# Fitting a minibinder to a restriction enzyme domain

A helix-borne tryptophan is the landmark of this site, which also includes tyrosines, prolines and aliphatic side chains. The target is a type I restriction enzyme R protein N-terminal domain-containing protein from Bacteroidota, and its partner is a 94-residue minibinder. All structures and binding effects here are computed rather than measured, so they may be mistaken.

Target sequence: MENLNLPPYDYKLRKVDEKIYIYDILRRKYIVLTPEEWVRQHFVHFLINHHQYPKSLIKLESSLKYNTLLKRTDIQVYGRDGNLMMIVECKAPYIKLTQNVFSQAAEYNQVLKAEYLTITNGMIYHCCKTNWENKHLEFLKDLPLFV

Starting binder: DERERRERRRARRRAERIARELKEELSRRFGVPFEVNYILEPFKDDDGKTYFLVFIFARPVSDSDSDSDDDDFFFFQLIFDEDGDLLSFQRFKQ

Predicted complex (target, then binder):
């Protein structure tokens, strides 16, 4: 009840007036802390530290001028070939990861064509791969190895 | 160390009291039972002073298994100092 179900890391928090900020290692700045941001920051460190995803290939801010769908995704992981390997949707803790949540994320991915789709609320996470011939989601046991 | 453990226990007790009060108030206000959960995390500012960040999550208990429970969640962010005094109380709607 007191922690996420993700590995702890040495996060940096800063209190400015009545707000708490958390350091974002990808954007290299402090950002306003929210329950969803707590999950997102933990999941980024989980990808890097536990799954050995290269930090330089993970993007948080969807600042691509011409791709509005990437602005809606929380975490983007690129493969070494430059293709979008994975999108991760982060929810605040205790938000239920329902079929509707997966359906909405999969709808975005019909255009983005990421190989993997991951959804997490920091207590659980699910990763799937889209079969592009029949549009079915094939759930994995865990996150894919980065290759 | 024992001082930090004592400070954490105090903050936890106060967070749990506030969570129970929110559960009762929300249940009364909306006429349905609510359930609550919390996360508590200590941190230090640049001067080394200890604070406790608390997230409280509250949602109605429903016998329908609605997939859109997001509209009914209430999120609270609290900050306590090392003496257990409440410094900040912020509500988020989701």
């Amino acid at each position: 009840m007191e922690n996420l179900n993700l590995p702890p890391y040495d996060y940096k928090l800063r209190k400015v007036d009545e707000k708490i900020y958390i350091y974002d290692i990808l954007r290299r700045k402090y950002i306003v802390l929210t329950p969803e941001e707590w999950v997102r920051q933990h999941f980024v460190h989980f990808l890097i530290n536990h799954h050995q995803y290269p930090k330089s290939l993970i993007k948080l801010e969807s600042s691509l001028k011409y791709n509005t769908l990437l602005k809606r995704t929380d975490i983007q992981v690129y493969g070494r070939d430059g293709n979008l390997m994975m999108i991760v949707e982060c929810k605040a803790p205790y938000i239920k990861l329902t079929q509707n949540v997966f359906s909405q994320a999969a709808e975005y991915n019909q255009v983005l064509k990421a190989e993997y789709l991951t959804i997490t609320n920091g207590m659980i996470y699910h990763c799937c791969k889209t079969n592009w011939e029949n549009k079915h989601l094939e759930f994995l046991k865990d996150l894919p190895l980065f290759v | 160390d024992e001082r930090e453990r004592r400070e954490r226990r105090r903050a936890r007790r106060r967070a749990e009291r506030i969570a129970r009060e929110l559960k009762e108030e929300l249940s009364r206000r909306f006429g349905v039972p609510f359930e609550v959960n919390y996360i508590l995390e200590p941190f230090k500012d640049d001067d080394g002073k200890t604070y406790f960040l608390v997230f409280i999550f509250a949602r109605p208990v429903s016998d329908s298994d609605s997939d859109s429970d997001d509209d009914d969640f209430f999120f609270f962010q609290l900050i306590f100092d090392e003496d257990g005094d409440l410094l900040s109380f912020q509500r988020f709607k989701q």

Every replacement is made in the binder. Each variant is built on and compared with the baseline, the best design up to that point.

## 1. p.Arg8Tyr

Q: Where does the p.Arg8Tyr variant land relative to the baseline?

A: Below it, by prediction. Arg8, in the binder's first helix, has no lasting contact with the target, and tyrosine only grazes target Met1. These contacts leave the decline unexplained.

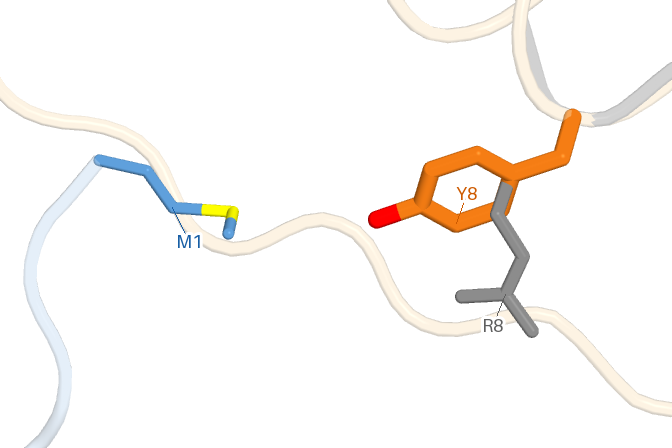
The p.Arg8Tyr replacement near target Met1, with the old side chain gray, the new one orange and the target blue. Here and below, any dashes link polar atoms that lie close in one sampled model; the text counts only contacts that most of the models share.

## 2. p.Gln90Arg

Q: How does p.Gln90Arg bind compared with the baseline?

A: More weakly, in the model. On strand 4, Gln90 has no steady partner. Arginine brushes target Glu18 and Lys19 without forming a salt bridge, while binder Leu53 loses target Leu33. That lost hydrophobic contact may be the cost.

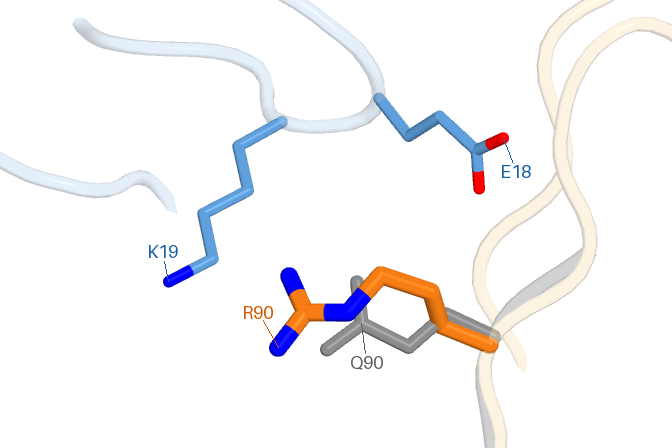
The p.Gln90Arg replacement with target Glu18 and Lys19.

## 3. p.Asn37Arg, p.Phe57His and p.Gln90Arg

Q: Would these three replacements together make a stronger or weaker binder?

A: Weaker, as predicted. Position 37 on strand 1 keeps target Tyr94. On strand 2, Phe57 lies against target Pro35, Pro93 and Tyr94, whereas the smaller, more polar histidine retains only Tyr94. Arg90 again makes just glancing contacts. It is unfavorable alone, so the decline need not involve the other two.

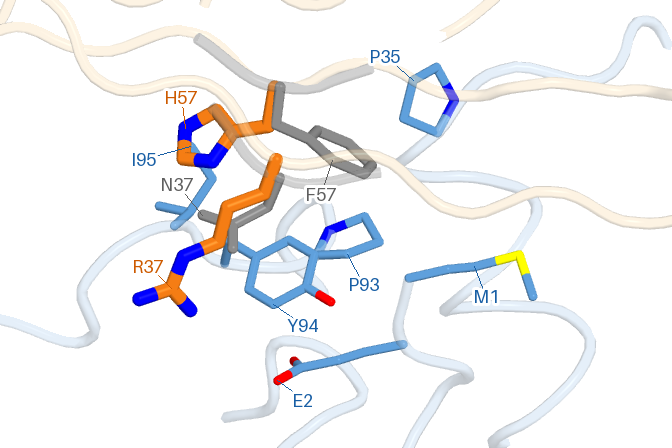
The p.Phe57His and p.Asn37Arg replacements near target Pro35, Pro93 and Tyr94.

## 4. p.Ile39Val

Q: Where does p.Ile39Val rank against the baseline?

A: Lower in predicted binding. Ile39 on strand 1 rests against target Glu2 and Pro93. Valine, one carbon shorter, keeps only Glu2, suggesting that isoleucine's length is needed to reach the proline ring.

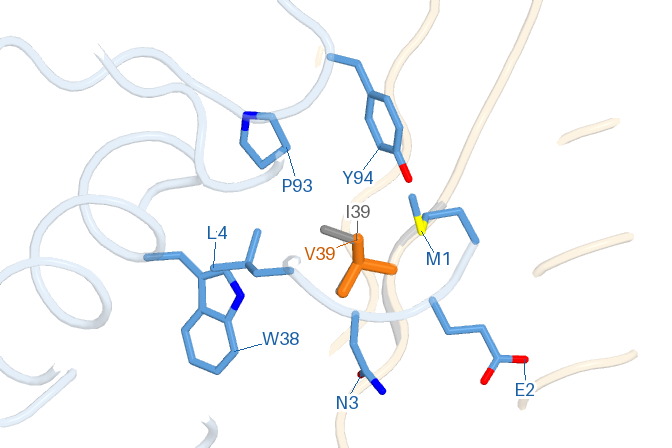
The p.Ile39Val replacement with target Glu2 and Pro93.

## 5. p.Gln77Glu

Q: How does the binding of p.Gln77Glu compare?

A: It is predicted to be weaker. Gln77 on strand 3 lightly touches target Ile20, Leu33 and Thr34, and glutamate grazes only Leu33. Binder Leu53 also loses target Leu33, and binder Phe55 loses target Trp38. A negative charge probably sits poorly beside this nonpolar patch.

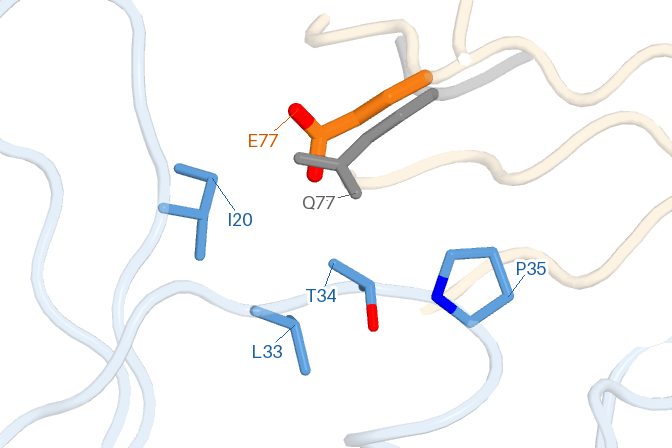
The p.Gln77Glu replacement with target Ile20, Leu33 and Thr34.

## 6. p.Asn37Arg

Q: Is the binder stronger or weaker with p.Asn37Arg alone?

A: Neither; the prediction is comparable, and the baseline stays. Arginine keeps asparagine's contact with target Tyr94 and adds target Glu2, but binder Ile39 loses target Pro93. Gain and loss may cancel.

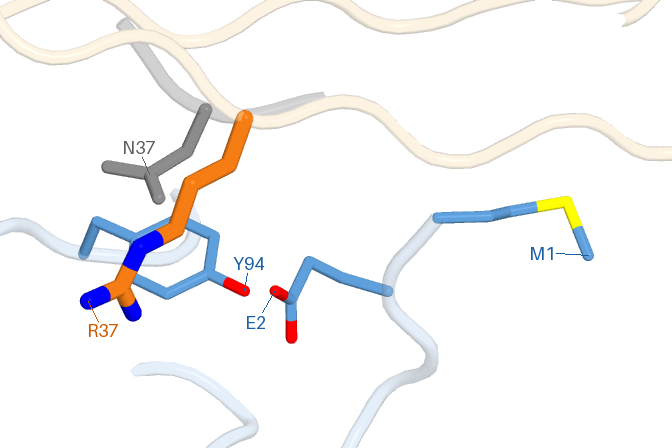
The p.Asn37Arg replacement with target Glu2 and Tyr94.

## 7. p.Tyr51Arg

Q: Where does p.Tyr51Arg land?

A: Below the baseline, computationally. Tyr51 on strand 2 lies against target Lys15. Arginine would swap an aromatic ring for a like charge beside that lysine. Repulsion is plausible, but the variant's placement is too uncertain to show it.

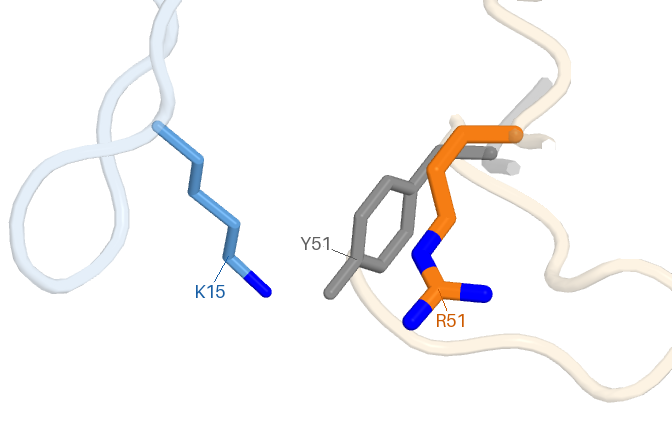
The p.Tyr51Arg replacement near target Lys15.

## 8. p.Gln77Ser

Q: How does p.Gln77Ser bind relative to the baseline?

A: More weakly, by prediction, and with no reliable binding arrangement. Serine is probably too short for glutamine's light contacts with target Ile20, Leu33 and Thr34. Alongside the glutamate result, this suggests that both length and neutrality matter here.

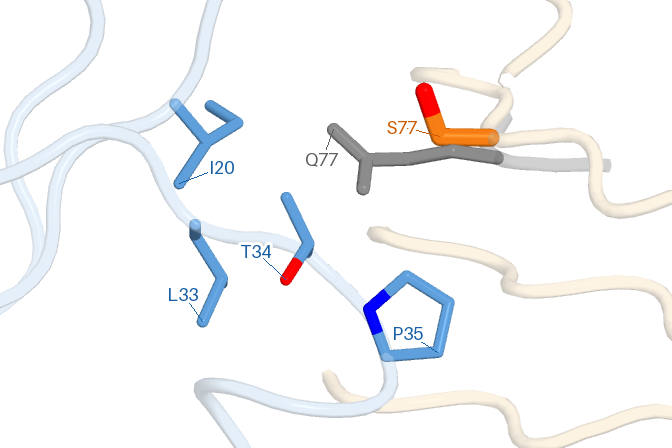
The p.Gln77Ser replacement near target Ile20, Leu33 and Thr34.

## 9. p.Phe55Val

Q: Would p.Phe55Val make a stronger or weaker binder?

A: Far weaker, in the prediction. Phe55 on strand 2 spans target Leu33, Thr34, Pro35 and Trp38. The valine variant cannot be placed with confidence, but so small a side chain would likely leave much of that surface uncovered.

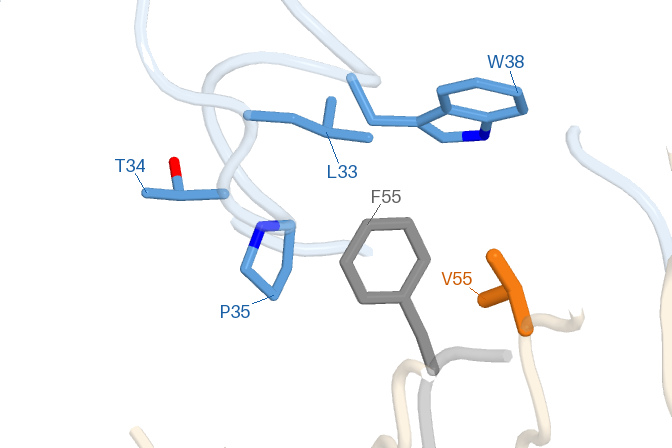
The p.Phe55Val replacement near target Leu33, Thr34, Pro35 and Trp38.

## 10. p.Tyr38Phe, p.Glu41Ile and p.Phe57His

Q: Where does this combination land relative to the baseline?

A: Far above it in predicted binding, and it becomes the baseline. On strand 1, Glu41 hydrogen-bonds to target Tyr11 and touches target Trp38; isoleucine gives up the bond and nestles against both rings. Binder Phe38, like the tyrosine before it, only skims the target, and His57 keeps target Tyr94 but not the prolines.

Elsewhere, binder Asp45 gains a hydrogen bond to the backbone of target Lys15, and binder Leu53 reaches target Ile20. Binder Phe55, Phe75 and Ser88 lose, respectively, target Trp38, Ile95 and a hydrogen bond to the Glu18 backbone. Removing a charge from between aromatic rings may help, but the credit belongs to the combination.

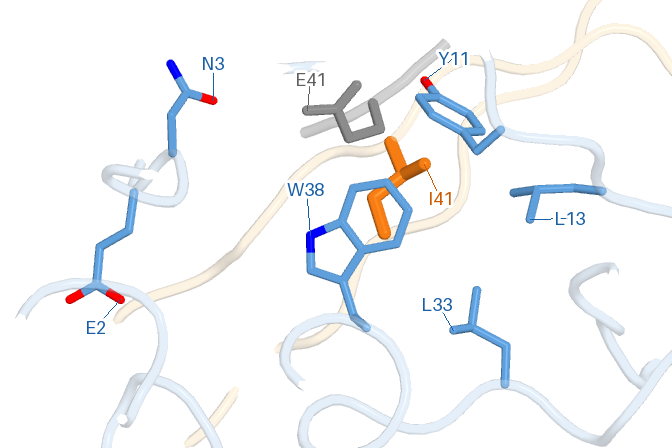
The p.Glu41Ile replacement with target Tyr11 and Trp38.

## 11. p.Ile41Val, p.Asp69Ala and p.Ser88Arg

Q: How does this variant bind compared with the baseline?

A: Far more weakly, as modelled, and the binder shifts position. Val41 touches target Tyr11 and Leu13 instead of Tyr11 and Trp38. Loop position 69 has no steady contact either way. On strand 4, Ser88 sits against target Glu18, which arginine only brushes. Despite new contacts elsewhere, binder Pro42 and Asp45 lose their hydrogen bonds to target Tyr11 and Lys15. No single replacement can be blamed.

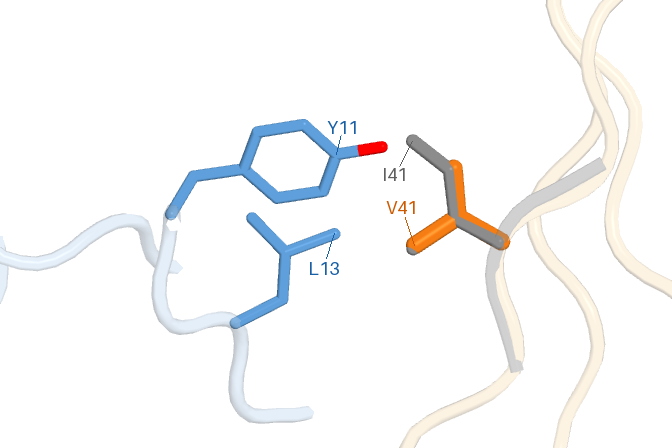
The p.Ile41Val replacement with target Tyr11 and Leu13.

## 12. p.Ile41Ala

Q: Is the binder stronger or weaker with p.Ile41Ala?

A: Weaker, by prediction. Alanine still touches target Tyr11 and Trp38, and binder Leu40 gains a backbone hydrogen bond with target Glu2. However, binder Asp45 loses target Lys15, and binder Asp46 loses its salt bridge to target Arg14. Isoleucine's bulk may position the strand for those polar contacts.

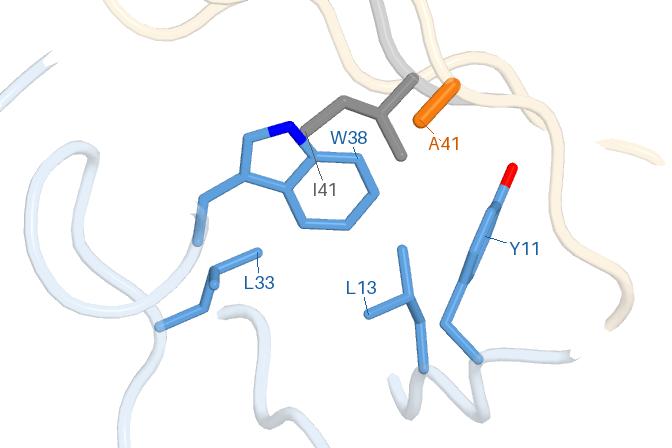
The p.Ile41Ala replacement with target Tyr11 and Trp38.

## 13. p.Ile39Tyr

Q: Where does p.Ile39Tyr rank?

A: Far below the baseline, in the model. Tyrosine abandons target Pro93 for Met1 and Trp38, and binder Asp45 and Arg59 lose hydrogen bonds to the backbones of target Lys15 and Tyr94. With valine apparently too short and tyrosine too bulky, this position seems closely fitted to isoleucine.

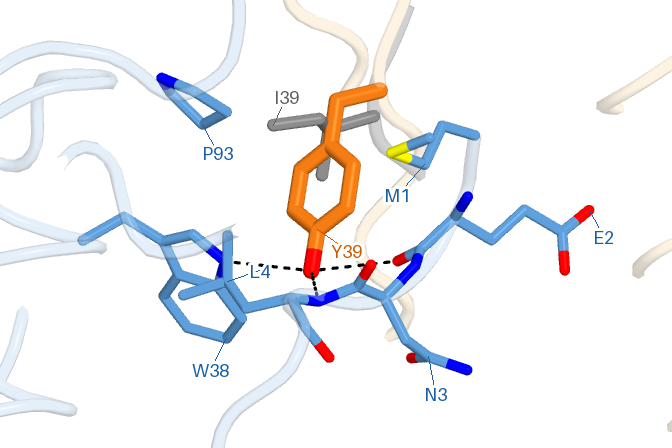
The p.Ile39Tyr replacement with target Met1, Trp38 and Pro93.

## 14. p.Phe38Met, p.Phe43Ser and p.Phe75Trp

Q: How does this trio bind compared with the baseline?

A: About equally in the prediction, so it is not kept. Position 38 still only skims the target. On strand 1, Phe43 covers target Leu13, Lys15 and Ile20, while serine keeps only Leu13. Binder Asp45 and Asp46 also lose target Lys15 and the Arg14 salt bridge. On strand 3, tryptophan extends Phe75's contact with target Pro35 to Ala92 and Pro93. Opposing effects may be cancelling.

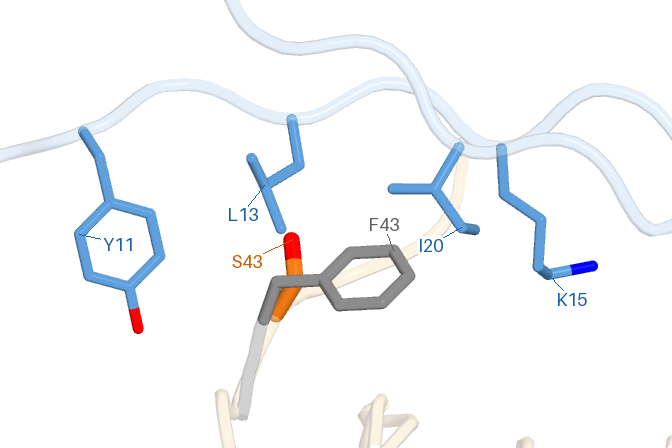
The p.Phe43Ser replacement with target Leu13, Lys15 and Ile20.

## 15. p.Phe75Trp

Q: Would p.Phe75Trp alone make a stronger or weaker binder?

A: Stronger, by prediction, and it joins the baseline. The larger ring again adds target Ala92 and Pro93 to Pro35, probably burying more nonpolar surface. Binder Ile39 gains target Asn3, though binder Arg59 loses its hydrogen bond to target Tyr94. By comparison, the other two replacements in variant 14 appear jointly to erase this benefit.

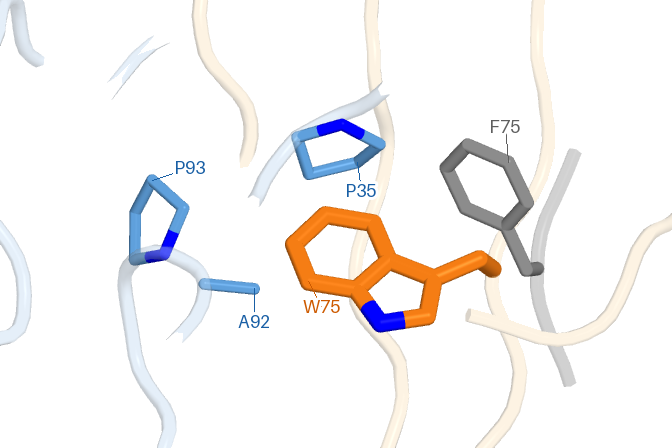
The p.Phe75Trp replacement with target Pro35, Ala92 and Pro93.

## 16. p.Asn37Arg, p.Ala58Val and p.Phe92Leu

Q: Where does this set land relative to the baseline?

A: On par, as predicted, and it is set aside. Position 37 keeps target Tyr94, and position 58 on strand 2 has no steady contact before or after. On strand 4, leucine meets target Pro35 as phenylalanine does. With these contacts preserved, the gains and losses elsewhere appear to balance.

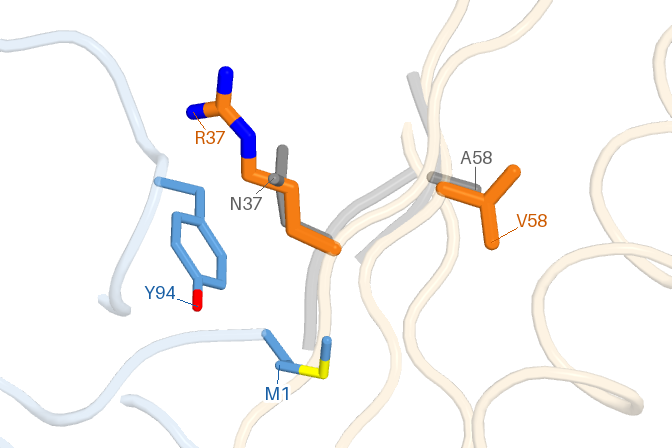
The p.Asn37Arg and p.Ala58Val replacements near target Met1 and Tyr94.

## 17. p.Asp67Thr

Q: How does p.Asp67Thr bind compared with the baseline?

A: Much the same, in the model, so the baseline stands. Asp67 sits in a loop against target Thr98. Threonine loses that contact, while binder Arg8 gains a salt bridge to target Glu2. The loop contact seems dispensable or compensated.

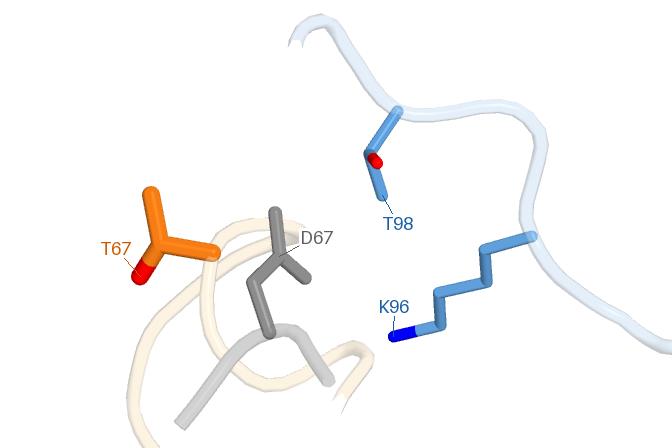
The p.Asp67Thr replacement near target Lys96 and Thr98.

## 18. p.Phe73Arg

Q: Is the binder stronger or weaker with p.Phe73Arg?

A: Neither; predicted binding is comparable, and the baseline stays. Loop residue Phe73 leans on target Ile95, which arginine only grazes, while binder Asp65 and Gln90 gain target Lys96 and Glu18, respectively. An aromatic ring appears optional here.

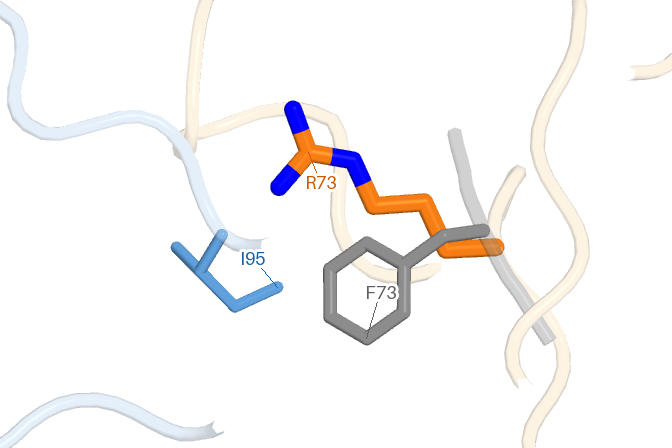
The p.Phe73Arg replacement with target Ile95.

## What the target wants

The best design is variant 15, carrying p.Tyr38Phe, p.Glu41Ile, p.Phe57His and p.Phe75Trp. Its modelled interface is confident, and it is predicted to bind far better than the start.

Final binder: DERERRERRRARRRAERIARELKEELSRRFGVPFEVNFILIPFKDDDGKTYFLVFIHARPVSDSDSDSDDDDFFWFQLIFDEDGDLLSFQRFKQ

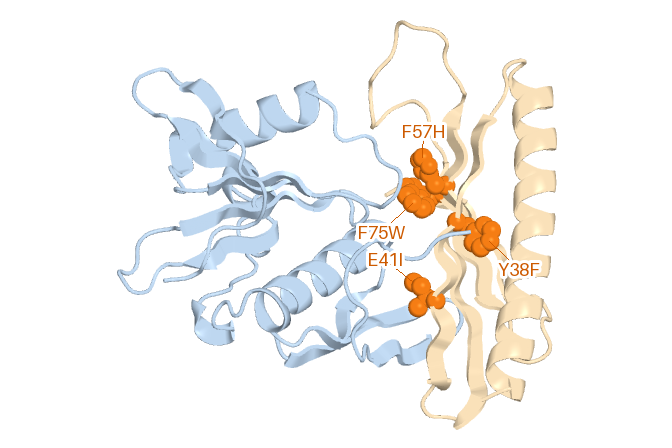
The final complex, with the target pale blue, the binder pale orange and the changed side chains as orange spheres.

The predictions favor a binder sheet with well-sized hydrophobic side chains: Ile39 against target Pro93, Ile41 against target Tyr11 and Trp38, Phe55 across target Leu33 to Pro35, and Trp75 over target Pro35, Ala92 and Pro93. Toward the other end, the favored design keeps binder Phe43 and Tyr51 near target Lys15, with binder Asp45 and Asp46 engaging the Lys15 backbone and Arg14. Neutral Gln77 and Gln90 hydrogen-bond to target Glu18.

Binder positions 37, 67 and 73 tolerate the replacements tried. The predictions argue against shrinking binder positions 39, 41, 55 or 77, and against tyrosine at 8 or 39, glutamate at 77, and arginine at 51 or 90.